Antibody Fv variants against a Mesorhizobium CBS domain-containing protein

Target, a CBS domain-containing protein from Mesorhizobium: MKSQAVLKPLTTARELVEAAIHFIPVGSIVSVRDIVAAVRKADPDLQVTDCELVETIMDRATLHGQFVCFDLRQV

Starting Fv, with heavy (HC) and light (LC) chains each numbered sequentially: VH: EVQLVQSGAEVKKPGESLKISCKGSGYKFSFYYLGWVRQMPGKGLEWMGIIHTVFGIIRYSPSFQGQVTISADKSITTAYLQWSSLKASDTAMYYCARFITDGRTGWFDLWGQGTLVTVSS VL: DIVMTQTPLSSPVTLGQPASISCRSSQSLLKYSGYNSLSWLQQRPGQPPRLLIYEASKRFSGVPDRFSGSGAGTDFTLKISRVEAEDVGVYYCMQDYDGTITFGGGTKVEIK

The predicted pose of the binder on its target:
Amino acid sequence: MKSQAVLKPLTTARELVEAAIHFIPVGSIVSVRDIVAAVRKADPDLQVTDCELVETIMDRATLHGQFVCFDLRQV
Amino acid sequence: EVQLVQSGAEVKKPGESLKISCKGSGYKFSFYYLGWVRQMPGKGLEWMGIIHTVFGIIRYSPSFQGQVTISADKSITTAYLQWSSLKASDTAMYYCARFITDGRTGWFDLWGQGTLVTVSS
Amino acid sequence: DIVMTQTPLSSPVTLGQPASISCRSSQSLLKYSGYNSLSWLQQRPGQPPRLLIYEASKRFSGVPDRFSGSGAGTDFTLKISRVEAEDVGVYYCMQDYDGTITFGGGTKVEIK
């Protein structure tokens, strides 16, 4: 969990989202479902809500010229 | 200590298989990509590919696609570079390096010591 | 692939004098984010590469302030303000624009 310093959960979420989207081309569609799954798999103990994680995905993808597909399951 | 430690030098013959390793320690291995870079004797650096162990993302340079296999075992924080049939032209130094990204810009911030592979008849 | 061209191929420099290394890419490295996806590495004789500069101009931790990076788009420069004996080696630029990573051919810095 810890590296260099104690990381805040939102800072960790941002770093993992950025890693997950890094190789997705500009102008491509980013799947919210796929990125949430990847982040949770990388850090199962991450203390952020799904809502906070989706907001992070939107923020980072938009900043980098990607489109977002809101495909998180509606069950 | 944050480090990447690679397996030792190899002397092989053409046609033999080989798997070399790169073990990360002192950091969260599952958070970062790890890349492989070739340096032929007296030549520059060539990116071979990159892997994220948890995301299952593997990307190869077009020049190395189908020539090598990149894999990892996150339980022992180790990445691998593998040939099914070595050629004399595979004689080179092979580096692993940790890849850092802020979304769209990335860089290799931590490098292993290198593994010298010599392939000769 | 994006081709990275470094000049000069060799830069013999008098100790204590500046050195300047150029890197040119075959296409712009300016990301949508406003950052240039260009880094500089140093490889001393017999050693693995090490990071000097990332995002075109940001100095990596522990790198002396005599190293500076500049440029944008397709044209980038690494400068060493006062070359020291420990700066002998080969310097590489690297790009990671849009799915592939390529290196420049390298510039050898040596003391004359």

All structures and binding changes were predicted computationally, not measured in the lab.

1. HC Y33->R replaced a CDR-H1 tyrosine that lay against target A19 and F23 and hydrogen-bonded to the A19 backbone. Computed against the starting parent, it was strongly negative for binding. No reliable pose emerged, but a charged side chain probably suited this nonpolar patch poorly.

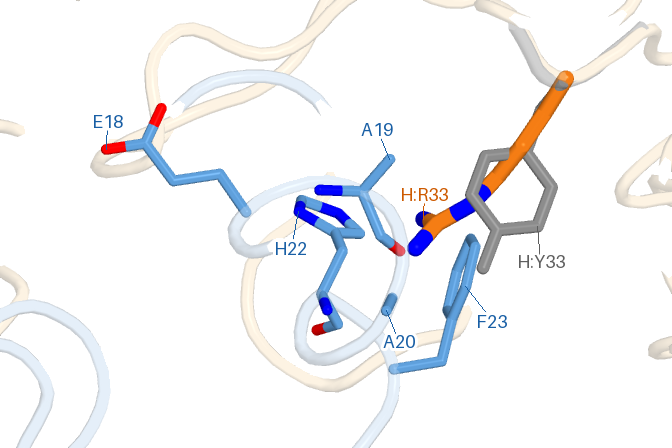
HC Y33->R laid onto the parent's pose near target A19 and F23, with the old side chain gray, the new one orange and target residues blue. In every panel, a dashed line is a polar contact in that particular model; the text counts only contacts that most of the models share.

2. HC G106->R replaced a CDR-H3 glycine that grazed target H22. Predicted binding was judged equivalent to the parent's. The arginine formed a salt bridge with target E18, hydrogen-bonded to H22 and contacted H64. However, the pose shifted and HC T101 lost its hold on target H22, so gains and losses may have cancelled.

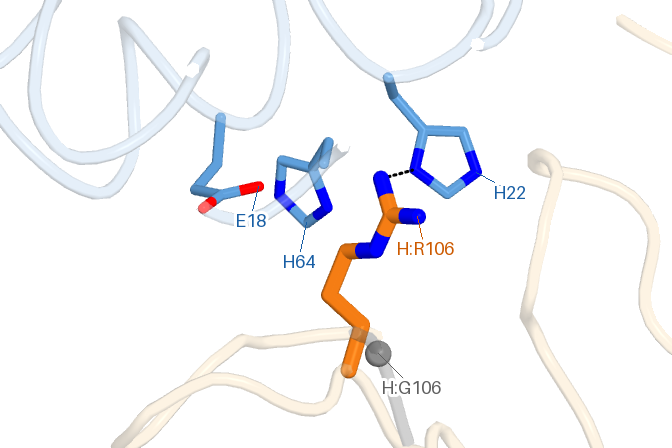
HC G106->R near target E18, H22 and H64, with the parent laid onto the new pose.

3. HC I50->L altered a CDR-H2 residue resting on target F23. The computed verdict was a large gain, and this variant became the parent. Leucine touched the same residue, so the contacts did not explain the gain; its different branching may have fitted the ring better.

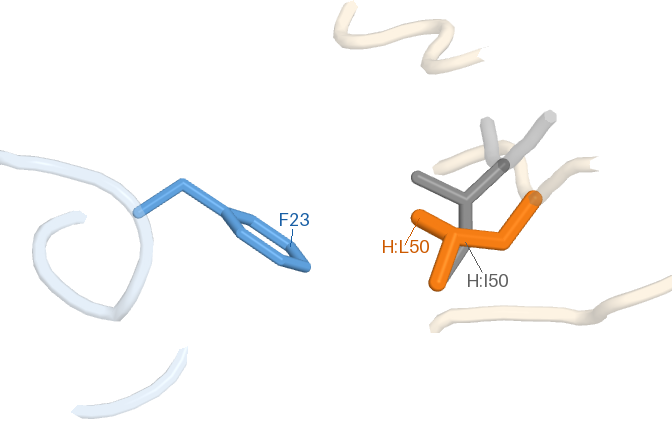
HC I50->L beside target F23.

4. LC Y32->A removed a CDR-L1 ring that covered target V26, H64 and G65. Predicted affinity sank far below the parent's. Alanine only brushed target L63, suggesting that the lost packing had been an important support.

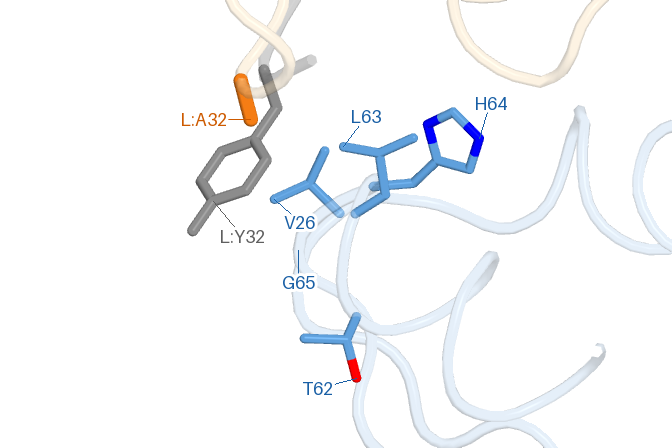
LC Y32->A with target V26, L63, H64 and G65.

5. HC S30->F replaced a CDR-H1 serine hydrogen-bonded to the backbone of target A42. This variant underperformed the parent in modelled binding. Phenylalanine found no stable contact, and losing the hydrogen bond probably outweighed the packing gained by HC T101 and R104.

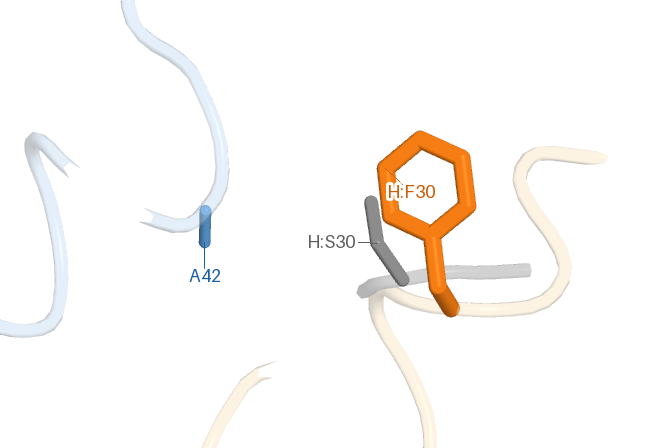
HC S30->F beside target A42.

6. HC F31->Y added a hydroxyl to a CDR-H1 ring lying against target T12, L16 and D43. With this mutation, the Fv was predicted to bind more strongly, and it became the parent. Tyrosine kept the packing and hydrogen-bonded to target D43, probably suiting a site with both nonpolar and acidic groups. New hydrogen bonds from HC V54 to target K41 and from HC T101 to target A19 may also have helped.

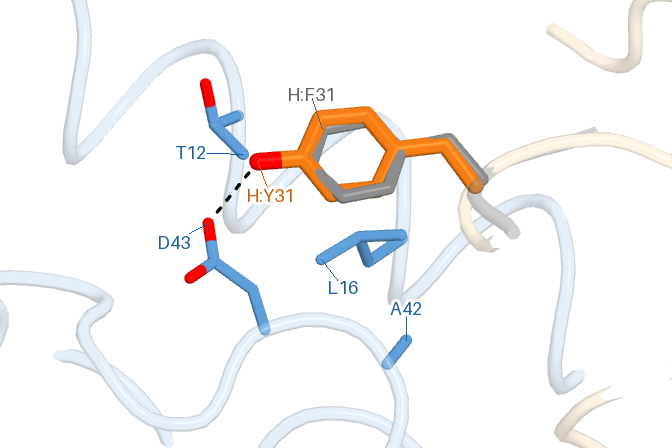
HC F31->Y with target T12, L16 and D43.

7. HC V54->Y enlarged a CDR-H2 residue that contacted target K41 and A42 and hydrogen-bonded to K41 through its own backbone. The computed effect was strongly negative for binding. Tyrosine still engaged both residues, but HC S30 and T101 lost their hydrogen bonds to the target backbone. The ring may have unsettled the surrounding fit, despite new contacts with target E15 and R60.

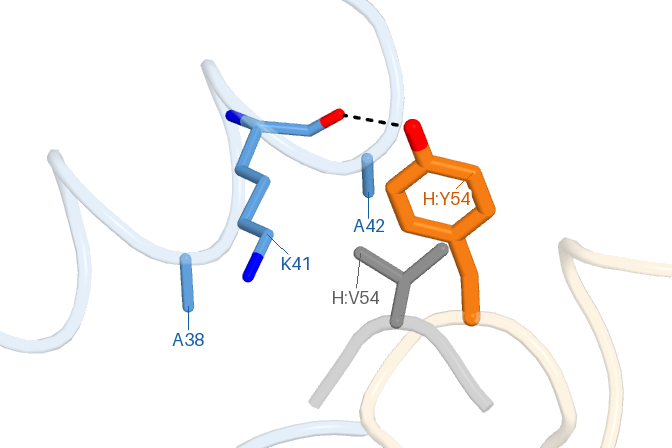
HC V54->Y with target A38, K41 and A42.

8. HC D102->E lengthened a CDR-H3 acid lying near the like-charged target E18. Modelled binding was judged equivalent to the parent's. Glutamate formed salt bridges with target R14 and R60 but lay against E18, where repulsion may have offset any benefit.

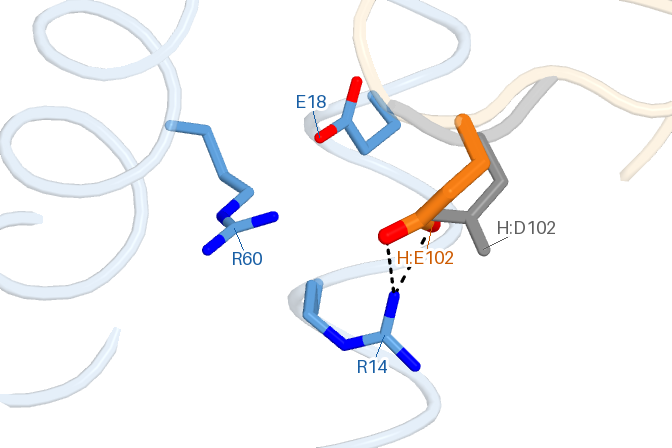
HC D102->E with target R14, E18 and R60.

9. HC R104->G removed a CDR-H3 side chain that leaned on target H64 and hydrogen-bonded to the backbone of target I24. The predicted verdict was a gain, and the variant became the parent. The glycine backbone hydrogen-bonded to target H64, and HC Y32 gained a hydrogen bond to target E15. A small, flexible residue possibly let the loop settle more favorably.

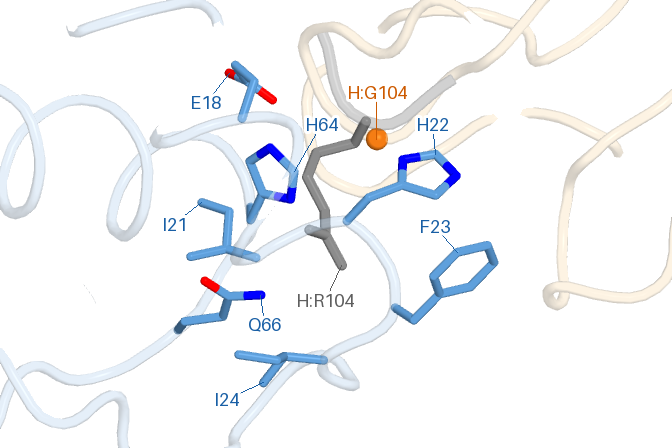
HC R104->G with target H22, I24 and H64.

10. HC S30->W replaced the serine bonded to the backbone of target A42. Predicted affinity stayed about level with the parent's. Unlike phenylalanine, tryptophan retained a hydrogen bond there, and it also rested against target A42. This suggested that hydrogen bonding mattered more than size at this position.

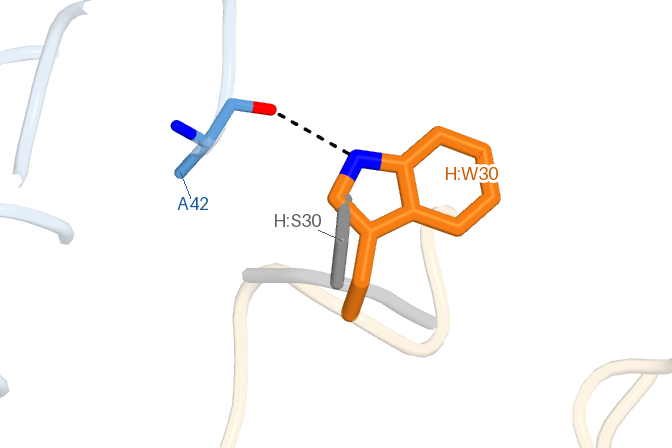
HC S30->W beside target A42.

11. HC F55->W enlarged a CDR-H2 ring seated on target A19, A20 and A38. The variant matched the parent in computed binding. Tryptophan kept these contacts, reached target A42 and hydrogen-bonded to the A38 backbone, while HC V54 lost contact with target A42. Either ring apparently covered this alanine-rich surface adequately.

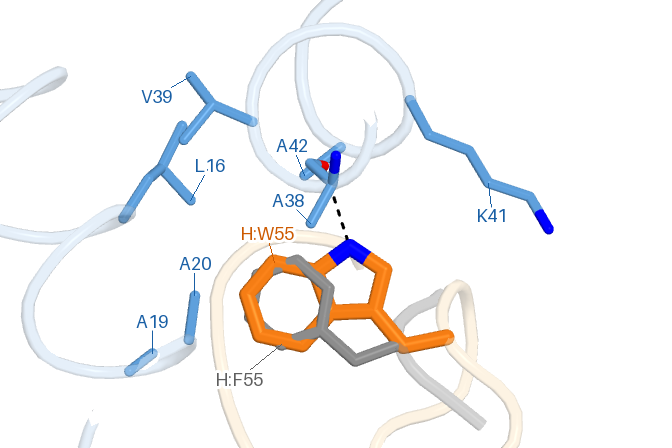
HC F55->W with target A19, A20, A38 and A42.

12. HC G103->R replaced a CDR-H3 glycine whose backbone hydrogen-bonded to target E18. The resulting Fv was expected to bind with essentially unchanged strength. Arginine kept that bond and reached target L63, but approached the positively charged target R14. Polar contacts with target E15, R60 and H64 were lost elsewhere, perhaps cancelling the added packing.

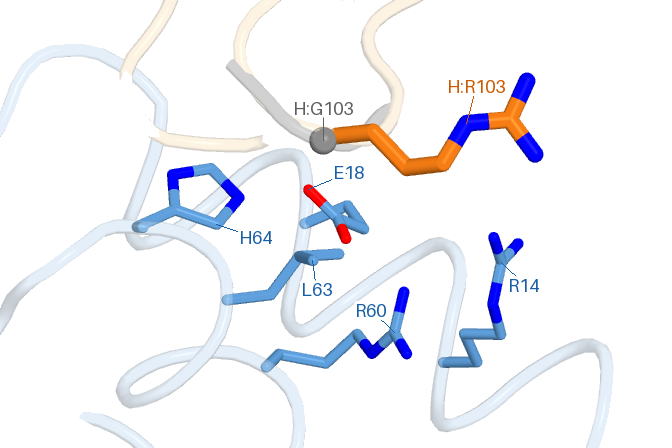
HC G103->R with target R14, E18 and L63.

13. HC D102->S removed an acid that, in the current parent, formed salt bridges with target R14 and R60 while lying near E18. The computed outcome was flat for binding. Serine only skimmed target E18. As with glutamate, attraction and repulsion in this mixed-charge patch may have roughly balanced.

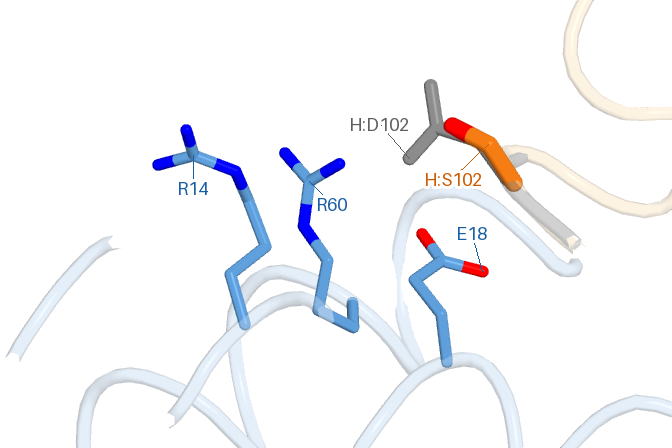
HC D102->S with target R14, E18 and R60.

14. HC T105->N changed a CDR-H3 residue in marginal contact with target H22. Predicted binding was judged comparable to the parent's. Asparagine made equally little contact, which probably explained the tolerance.

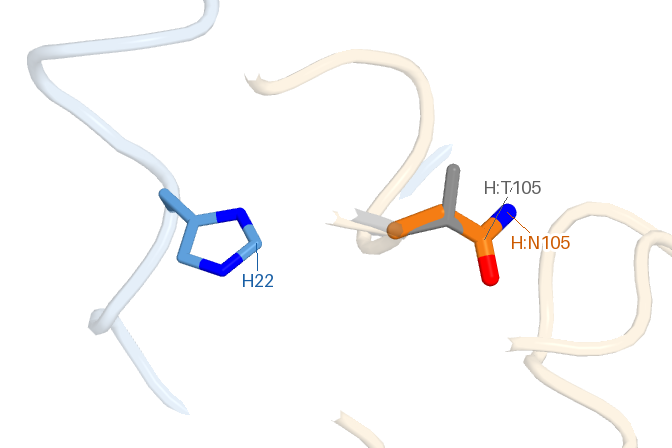
HC T105->N beside target H22.

15. LC D96->K reversed the charge of a CDR-L3 residue hydrogen-bonded to target H22. The modelled verdict was neutral. Lysine also hydrogen-bonded to target H22 and lay against it and F23, with additional HC packing elsewhere. Histidine can donate or accept hydrogen bonds, which may have accommodated either charge.

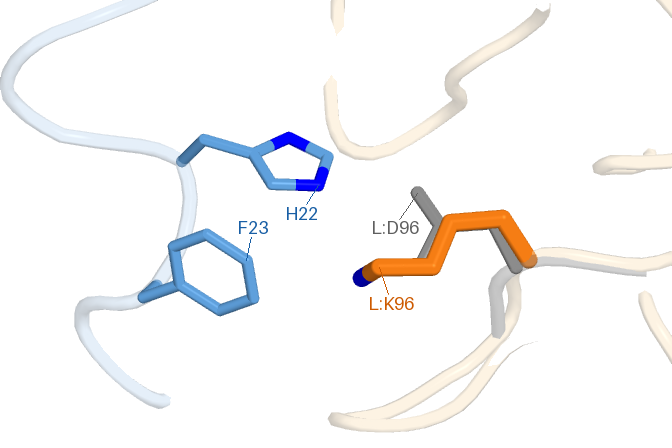
LC D96->K with target H22 and F23.

16. LC D96->G removed the same side chain, a hydrogen-bond partner of target H22. Expected affinity remained close to the parent's. Glycine scarcely reached the histidine, HC T101 lost its bond to target A19, and HC I57 gained contact with target F23. The bond to the histidine therefore appeared dispensable, or was compensated by packing.

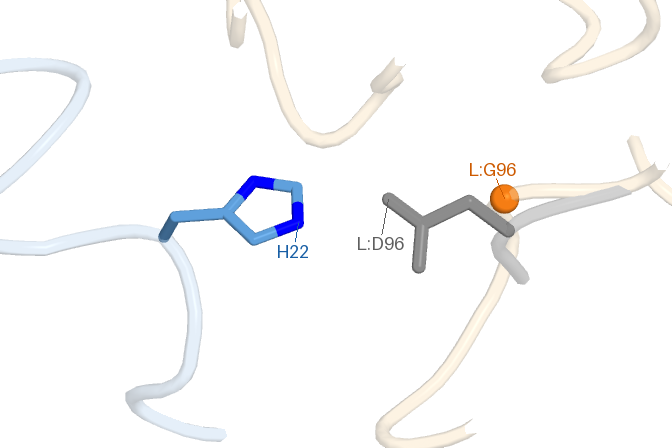
LC D96->G beside target H22.

17. LC Y32->F removed the hydroxyl from the ring covering target V26, H64 and G65. This variant matched the parent in predicted binding. Phenylalanine preserved those contacts. Together with the alanine variant, this suggested that the ring supplied the useful interaction.

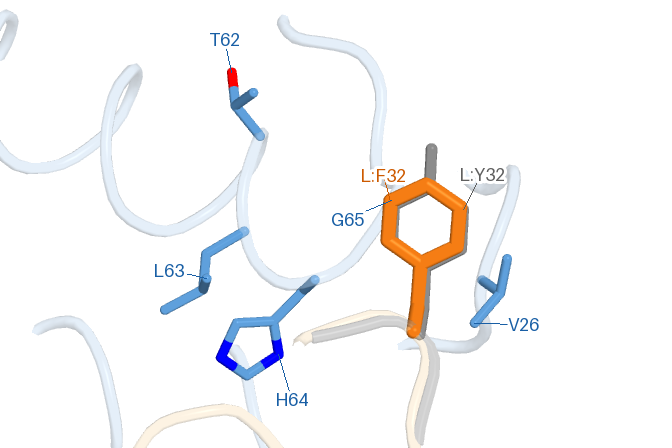
LC Y32->F with target V26, H64 and G65.

18. LC G99->L added a side chain to a CDR-L3 position that hardly reached target F23. Bearing this mutation, the Fv was predicted to bind about as strongly as the parent. Leucine contacted target F23 but perhaps added little to a ring already engaged by the HC.

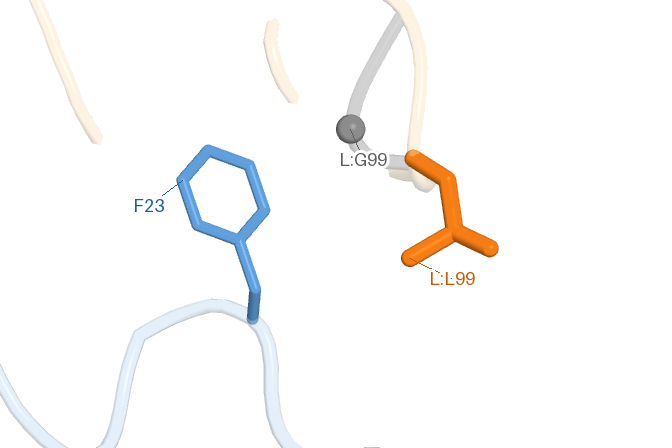
LC G99->L beside target F23.

The best design was variant 9, which carried HC I50->L, HC F31->Y and HC R104->G. Its interface was modelled with confidence, and its predicted binding was far better than that of the starting Fv.

Final Fv: VH: EVQLVQSGAEVKKPGESLKISCKGSGYKFSYYYLGWVRQMPGKGLEWMGLIHTVFGIIRYSPSFQGQVTISADKSITTAYLQWSSLKASDTAMYYCARFITDGGTGWFDLWGQGTLVTVSS VL: DIVMTQTPLSSPVTLGQPASISCRSSQSLLKYSGYNSLSWLQQRPGQPPRLLIYEASKRFSGVPDRFSGSGAGTDFTLKISRVEAEDVGVYYCMQDYDGTITFGGGTKVEIK

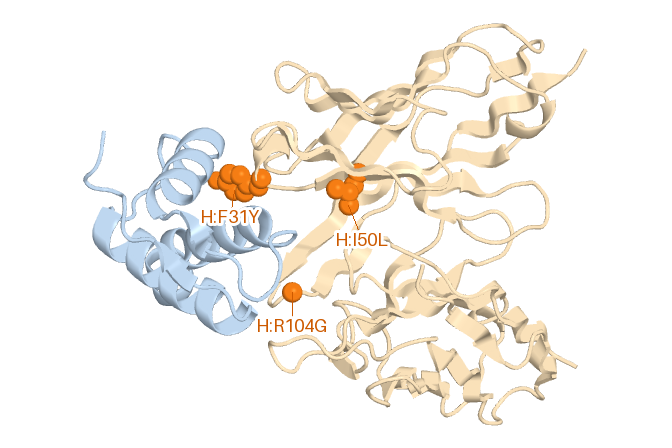
The final complex, with the target pale blue, the Fv pale orange and side chains differing from the start shown as orange spheres.

Overall, the predictions favored nonpolar and aromatic coverage of target A19, A20, F23 and A38, using tyrosine at HC 33, leucine at HC 50 and phenylalanine or tryptophan at HC 55. They also favored tyrosine or phenylalanine at LC 32 against target V26, H64 and G65. Around these contacts, they preferred tyrosine at HC 31 to pair with target D43, a residue at HC 30 able to hydrogen-bond to the target A42 backbone, a compact valine at HC 54 and glycine at HC 104.

The predictions disfavored arginine at HC 33, phenylalanine at HC 30, a bulky tyrosine at HC 54 and loss of the ring at LC 32. HC 102, 103, 105 and 106 and LC 96 and 99 tolerated the mutations tried, but extra salt bridges or packing at these positions brought no computed advantage.